Reshaping a minibinder for a Priestia Ala-tRNA(Pro) deacylase

The starting design was a helical minibinder of 94 residues, modelled against Ala-tRNA(Pro) deacylase from Priestia. All structures and binding effects described here were predicted, and none were measured.

Target sequence: MFFISDIYSIAPRKCFTPLQQSTYLALQQLNIPFQRVDTDEAITMDDCMLINKKLNMKMVKTLFLCNRQKSSFYLFITKGDKPFRSKDFSSALNIARVSFAPEELMEEMLGTKIGAATVFSALLDKNNDVQIVFDKDVTSEEWYGCSDGTTTGYMKVQTEQIINDFLPYTNHEVSIIEV

Starting design: SLTDEEIEKIVTNGYGPNMGLIGKNIIKKAKEGEISEDAKDVLYVLNSLDDEEIKAFFRFLFKRLDKEKQKELKEIVKNDKEESKLFEEAKKEQ

Predicted starting complex, target first:
């Protein structure tokens, strides 16, 4: 049976990773309200759908991408149920074809692990090595549903506050594309 | 052409929230000769791969699934014209 906690509007009592801790500290610093749950690891789409139902949200898909030389990096945020096509992404940005970044770089650069990719990793990208790219369809949604940087914590935040408050706080500009 | 090890790594690397975990579960089941009972899991992974990756993923599965399970996989992708095409291409190449 897949566990989901009650909804909380305060940070967890204990954070398990530095990224998770930095995430909630930044949201507090910025006075960004959130609703969150603690969960078992979601290993099926039905598990993900239960989380979405609990928080009344549609969790985004967050993809860590790089060029062939591994010298340019992108965090692409798109709709959870929308197909990703690397050709369309690369064409929309007028760049060489991208692929998924290696797992080792997700840990080193984003401070997270498989299944926990999140926009909050921008907190760790002090040199702006990672370009933040939004699908326009995500920017059109009132609510932003995502991981808190772990595979067992999920939250809902206003999309406007992610884009207009959080990302500027991290000194990241946002590119918006239509794909 | 992508190898089994390469496509396994692609499918199980965290390409976004939960995809890596869903992909890891599919790979684990395939290594046990099983396919995920929920079509949505397989479709989610396929929708996150490009054409050559999709074909490599099907070849990975064909090597590990018996004919009955491959028929189940065909049923999962039957309603997407491009995925069905790639399924048949991968089957011919095995």
């Amino acid at each position: 049976m897949f566990f989901i906690s009650d909804i909380y509007s305060i940070a967890p009592r204990k954070c398990f990773t530095p990224l998770q801790q930095s995430t909630y500290l930044a949201l507090q610093q910025l006075n960004i309200p959130f609703q969150r749950v603690d969960t078992d690891e979601a290993i099926t789409m039905d598990d993900c759908m239960l989380i979405n139902k609990k928080l009344n949200m549609k969790m985004v898909k967050t993809l860590f991408l790089c060029n062939r030389q591994k010298s340019s990096f992108y965090l692409f945020i798109t709709k959870g149920d929308k197909p990703f096509r690397s050709k369309d992404f690369s064409s929309a940005l007028n760049i060489a074809r991208v692929s998924f970044a290696p797992e080792e770089l997700m840990e080193e650069m984003l401070g997270t692990k498989i299944g926990a990719a999140t926009v909050f990793s921008a907190l760790l990208d002090k040199n702006n090595d990672v370009q933040i790219v939004f699908d326009k369809d995500v920017t059109s949604e009132e609510w932003y549903g995502c991981s808190d940087g772990t595979t067992t914590g999920y939250m809902k935040v206003q999309t406007e506050q992610i884009i207009n408050d959080f990302l500027p706080y991290t000194n990241h500009e946002v590119s918006i594309i239509e794909v | 052409s992508l190898t089994d090890e390469e496509i396994e790594k692609i499918v199980t690397n965290g390409y976004g929230p939960n995809m890596g975990l869903i992909g890891k579960n599919i790979i684990k089941k395939a290594k046990e000769g099983e396919i995920s009972e929920d079509a949505k899991d397989v479709l989610y992974v396929l929708n996150s791969l490009d054409d050559e990756e999709i074909k490599a993923f099907f070849r990975f599965l064909f090597k590990r699934l018996d004919k009955e399970k491959q028929k189940e996989l065909k049923e999962i992708v039957k309603n997407d014209k491009e995925e069905s095409k790639l399924f048949e291409e991968a089957k011919k190449e095995q």

The binder met the target through its first three helices and nearby loops. Helix 1 lay against target Leu63, Phe100 and Glu103, and the following loop made backbone hydrogen bonds with target Thr62 and Gly115. Helix 2 covered target Ile43 to Met45, while helix 3 stretched from target Met45 and Asp46 past Lys61 to Arg85. Each variant was built on, and compared with, the best design so far, called the template.

1. N18I replaced binder Asn18, a loop residue that touched target Ala42 and Cys48 and hydrogen-bonded with Tyr154 and the Gly115 backbone. The calculation strongly disfavored it, and the template stayed. No reliable binding arrangement emerged. Isoleucine is branched and has no polar side-chain group, so it probably suited neither the shape nor the chemistry of this site.

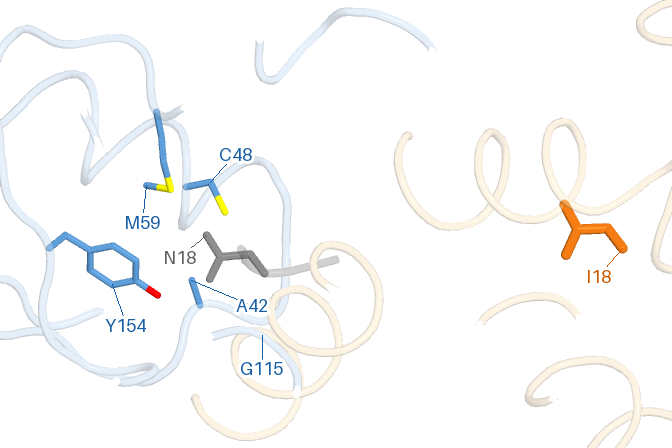
N18I overlaid on the template's pose near target Ala42, Cys48 and Tyr154, with the old side chain gray, the new one orange and target residues blue. Throughout, dashed lines are the polar contacts of just the one model drawn; a bond that most other predictions lack is treated as absent in the text.

2. Y15L changed binder Tyr15 in helix 1, which rested against target Leu63 and Phe100. The edit was predicted to stabilize the complex and was carried forward. Leu15 only grazed Leu63, and binder Gly16 lost its backbone hydrogen bond to target Thr62, so the contacts do not explain the gain. A smaller hydrophobic side chain may simply have been easier to accommodate.

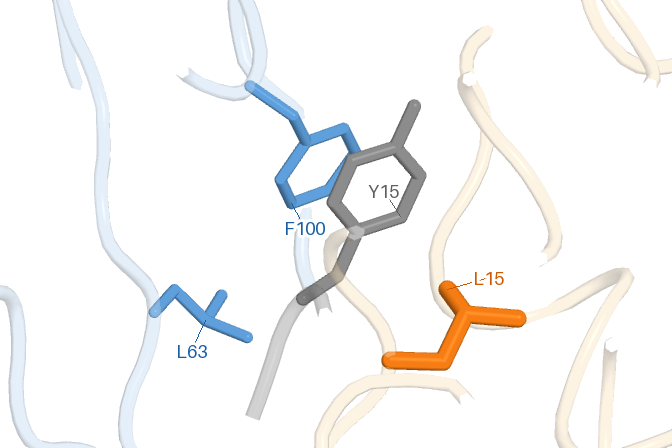
Y15L beside target Leu63 and Phe100.

3. M19R+L21T altered binder Met19, a loop residue in light contact with target Leu63, and Leu21 in helix 2, which lay against target Gly115 and Thr151. The pair was far inferior by the score and was dropped. The binder could not be placed with confidence. A charge near hydrophobic surface or the loss of leucine's bulk could each have been responsible.

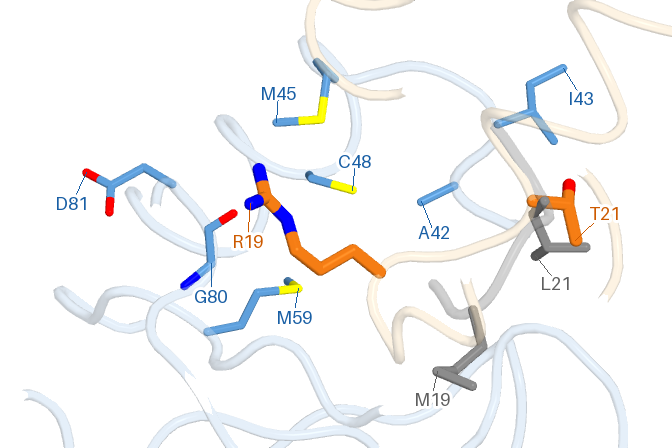
M19R+L21T overlaid on the template's pose near target Ile43, Met45, Cys48 and Met59.

4. P17G+E83L changed binder Pro17, which skimmed target Gly115, and Glu83 in helix 6, which had no lasting target contact. The calculation favored this variant, and it became the template. Gly17 formed backbone hydrogen bonds with target Gly115 and Ala116, and binder Asn47 gained a hydrogen bond to target Arg85. Unlike proline, glycine has a backbone NH and bends freely, which plausibly let the loops pair up. Leu83 stayed off the interface, though its effect was not tested separately.

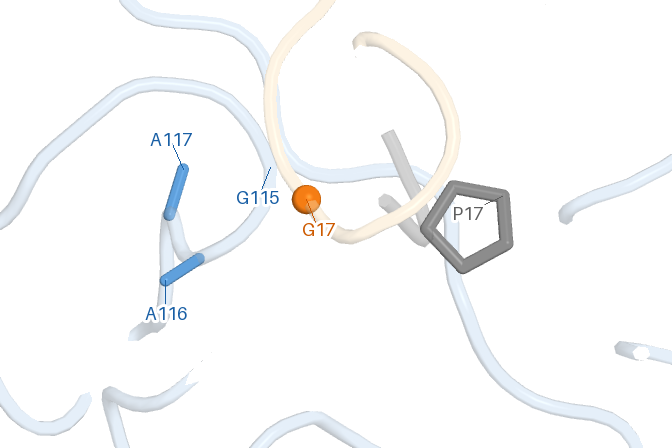
P17G near target Gly115, Ala116 and Ala117, with the old binder overlaid on the new pose.

5. G17V+I22Y replaced that backbone-bonded glycine along with binder Ile22, which sat against target Thr44 and Met45 from helix 2. The variant was heavily disfavored and was not kept. Its placement on the target was too uncertain to interpret. Both edits added bulk at close contacts, so crowding at either is a reasonable guess.

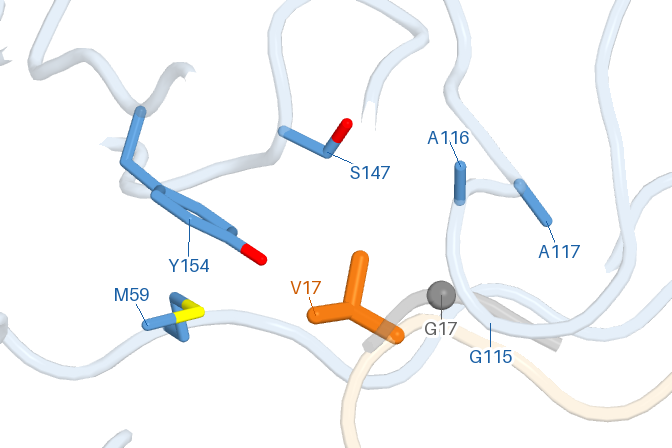
G17V among target Met59, Gly115, Ala116 and Tyr154.

6. I76L swapped binder Ile76 in helix 5, which made no persistent contact with the target. The variant was about level by the score, leaving the template unchanged. Leu76 made no such contact either, and a conservative swap away from the interface would be expected to matter little.

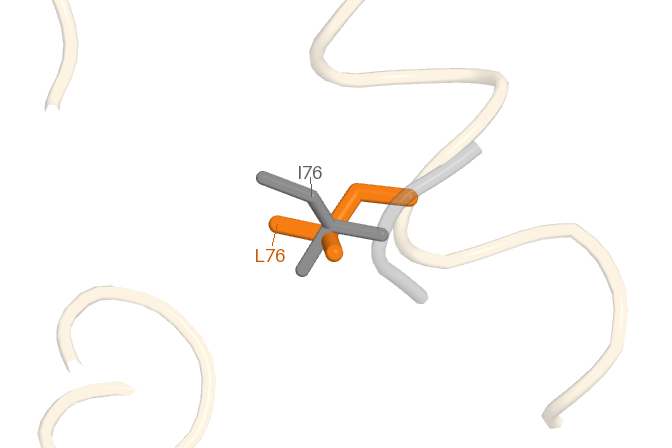
I76L, with no target residue close enough to be drawn.

7. L21K+N47K put lysines at binder Leu21, then touching target Glu41, Ile43 and Thr151, and Asn47 in helix 3, which touched target Pro83 and hydrogen-bonded with Phe84 and Arg85. The pair was predicted to destabilize the complex and was set aside. Lys21 gained a salt bridge to Glu41 but left Thr151, while Lys47 kept the backbone bonds and lost the side-chain bond to Arg85. Lysine may be unwelcome beside that arginine, although either edit could have carried the cost.

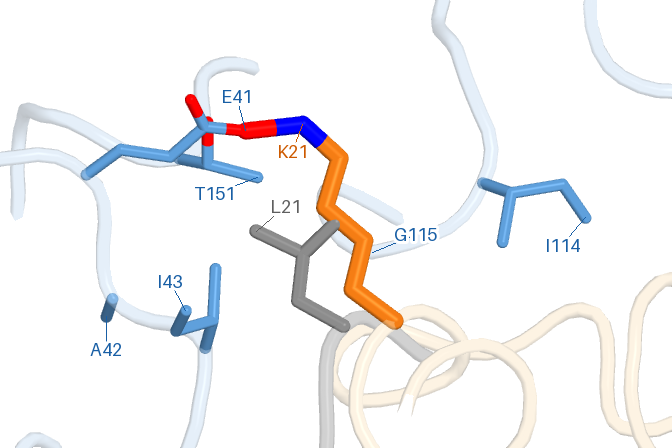
L21K near target Glu41, Ile43 and Thr151.

8. S48Y enlarged binder Ser48 in helix 3, which lightly touched target Lys61, Phe84, Arg85 and Phe100. By the score it was far inferior, and the template held. Tyr48 leaned on Lys61, but the hydrogen bonds from binder Gly17 to target Ala116 and from the binder's Asn47 side chain to Arg85 disappeared. The ring probably needed enough room to shift the binder.

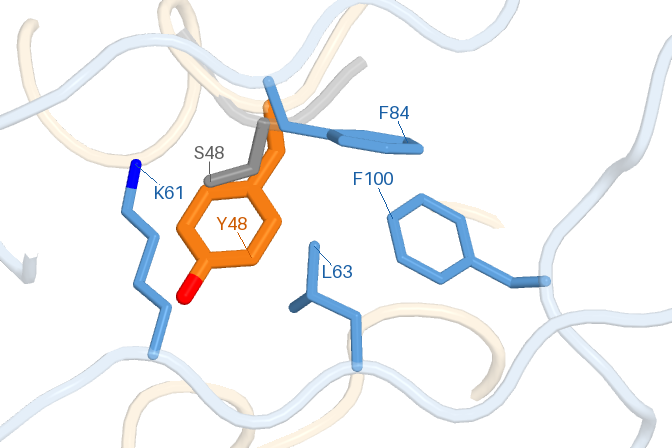
S48Y among target Lys61, Leu63, Phe84 and Phe100.

9. S48Y+I54E combined the same serine replacement with an edit at binder Ile54 in helix 4, which had no regular target contact. A large destabilization was predicted, so neither edit was kept. Tyr48 contacted target Lys61, Leu63, Phe84 and Phe100, and Glu54 formed a salt bridge with target Arg85, but binder Asn13 lost its hold on target Glu103. The new contacts apparently could not make up for a disturbed fit.

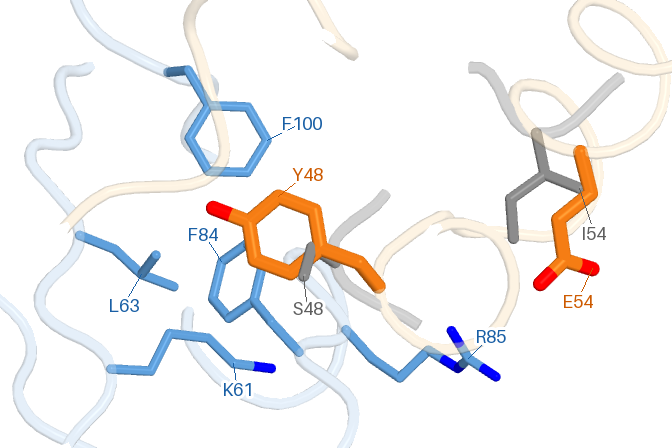
S48Y+I54E near target Lys61, Phe84, Arg85 and Phe100.

10. I22F+E53K changed binder Ile22, seated against target Thr44 and Met45, and Glu53 in helix 4, which brushed target Phe100. The calculation strongly disfavored the pair, and it was discarded. Phe22 additionally reached target Ile43 and Cys48, and Lys53 grazed target Ser99. Meanwhile binder Gly17, Met19 and Asn25 lost contacts with target Ala116, Met45 and Ile43, respectively. The ring may have displaced its neighbors, in line with the I22Y variant, but neither aromatic edit was tried alone.

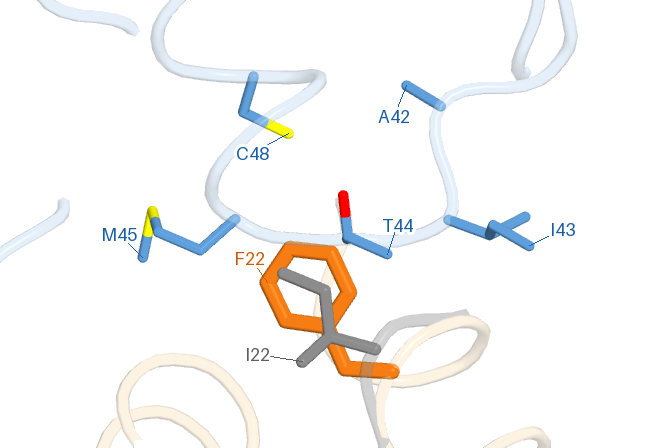
I22F beside target Ile43, Thr44, Met45 and Cys48.

11. I10V+D38Y altered binder Ile10, which met target Phe100 from helix 1, and Asp38, a loop residue close to the like-charged target Asp46. This variant was superior by the score and became the template. Val10 kept only a faint contact with Phe100, while Tyr38 settled against target Thr44. Binder Asp41 added contact with target Met45, and the binder's Leu46 backbone bonded to target Arg85. Relief of charge repulsion is a likely contributor, though the edits were not separated.

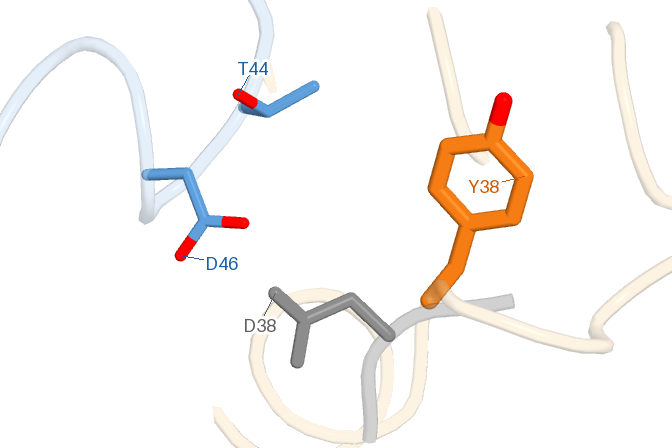
D38Y near target Thr44 and Asp46.

12. L21Y replaced binder Leu21, by now in loose contact with target Glu41 to Ile43, Ile114 and Gly115. It was predicted to destabilize the complex, and leucine stayed. Tyr21 lay against target Glu41, Ile43, Ile114 and Thr151, but binder Asn25 left Ile43, and binder Asn13 and Leu46 lost hydrogen bonds. Closer local packing seems to have come at the expense of the wider interface.

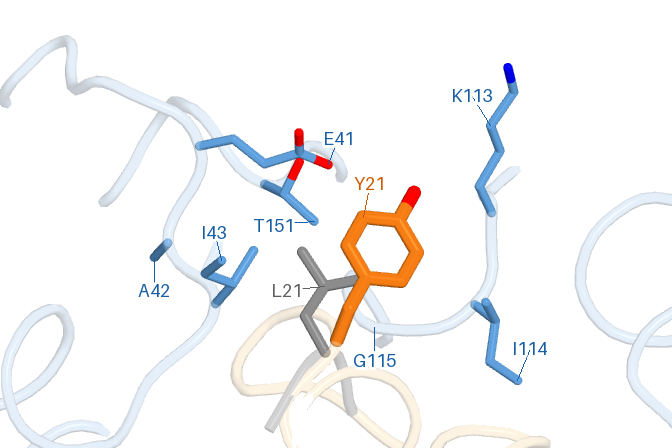
L21Y among target Glu41, Ile43, Ile114 and Thr151.

13. S48E placed an acid at binder Ser48, still in slight contact with target Lys61, Phe84, Arg85 and Phe100. The calculation disfavored it by a wide margin, and the template remained. Glu48 made a salt bridge with Lys61 and met target Pro83 and Arg85, yet binder Asn13 and Leu15 came away from target Glu103 and Phe100. Since tyrosine also fared badly, size was probably the shared problem.

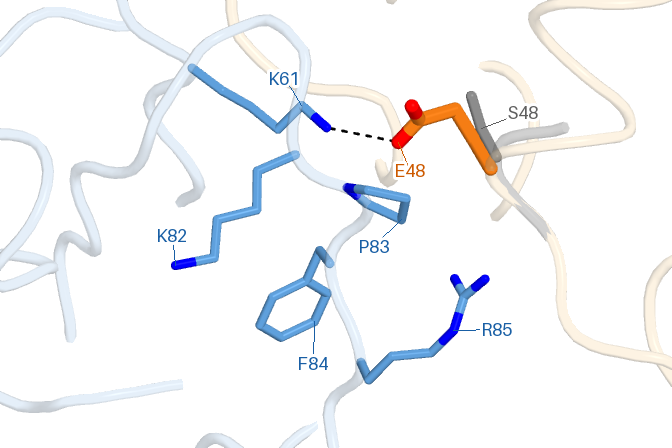
S48E near target Lys61, Pro83 and Arg85, with the old binder overlaid on the new pose.

14. N47K+D50E changed binder Asn47, bonded to target Phe84 and Arg85, and the loop residue Asp50, which skimmed target Ser86 and Arg97. The variant was inferior by the score and was not adopted. Glu50 gained a hydrogen bond to Ser86 and a salt bridge to Arg97. However, binder positions 46 and 47 lost their bonds to Arg85, and binder Gly17 and Asn18 lost theirs to target Ala116 and Thr62. Both N47K variants thus fell behind, which suggests, without isolating it, that asparagine mattered.

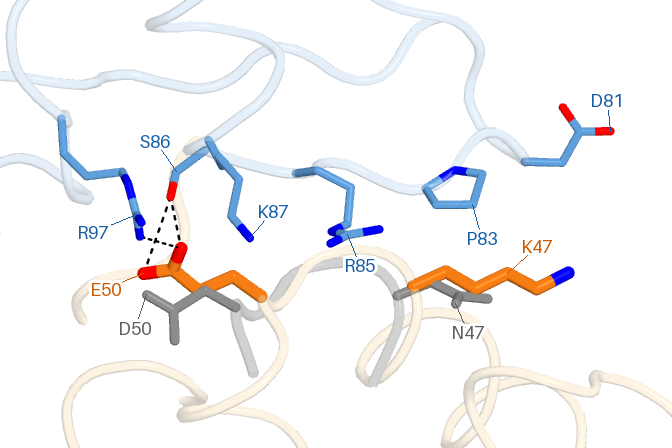
N47K+D50E near target Pro83, Arg85, Ser86 and Arg97.

15. Y38L exchanged binder Tyr38, which rested on target Thr44. Predicted stability was essentially unchanged, and the template kept tyrosine. Leu38 made no consistent target contact, so the ring appeared dispensable. Any benefit at this position more likely came from removing aspartate.

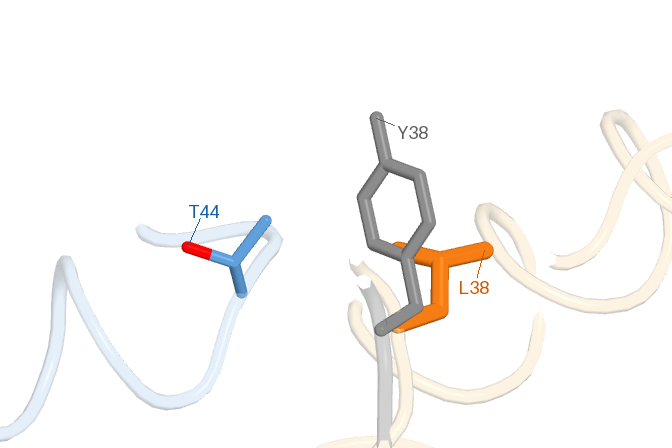
Y38L beside target Thr44.

The best design overall was variant 11, carrying I10V+Y15L+P17G+D38Y+E83L. It was far superior to the start by the score, and its interface was predicted with confidence.

Final design: SLTDEEIEKVVTNGLGGNMGLIGKNIIKKAKEGEISEYAKDVLYVLNSLDDEEIKAFFRFLFKRLDKEKQKELKEIVKNDKELSKLFEEAKKEQ

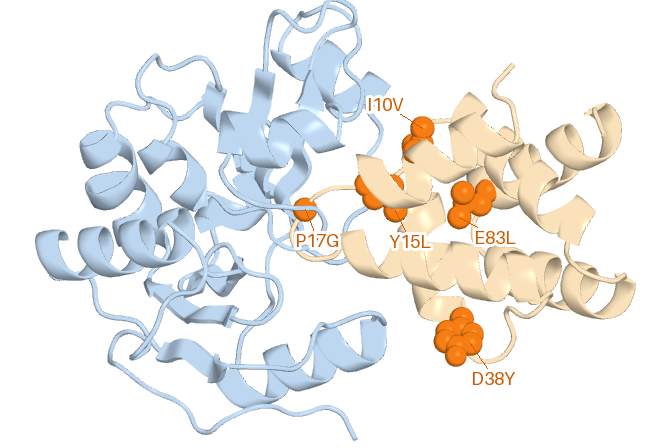
The final complex, with the target pale blue, the binder pale orange and side chains that differ from the start as orange spheres.

For this target, the predictions favor a binder loop with glycine at 17 to pair with the target's Gly115 and Ala116 backbone, asparagine at 18 to bond with the Val60 and Thr62 backbone, and hydrophobic methionine at 19 against Met45, Cys48 and Met59. Around that loop, they favor aliphatic side chains over aromatic ones at binder positions 15, 21 and, less certainly, 22, with Asn13 bonding to target Glu103. In helix 3, binder Lys40, Asp41 and Tyr44 surround target Met45, although none was varied, and Asn47 supplies a neutral amide for target Arg85. Binder position 48 appears to need a small side chain, and position 38 probably an uncharged one.

The predictions argue against isoleucine at binder position 18, bulk at 48 and, more tentatively, positive charge at 19 or 47. A new salt bridge or a broader local contact was repeatedly disfavored when it came with losses elsewhere along the interface.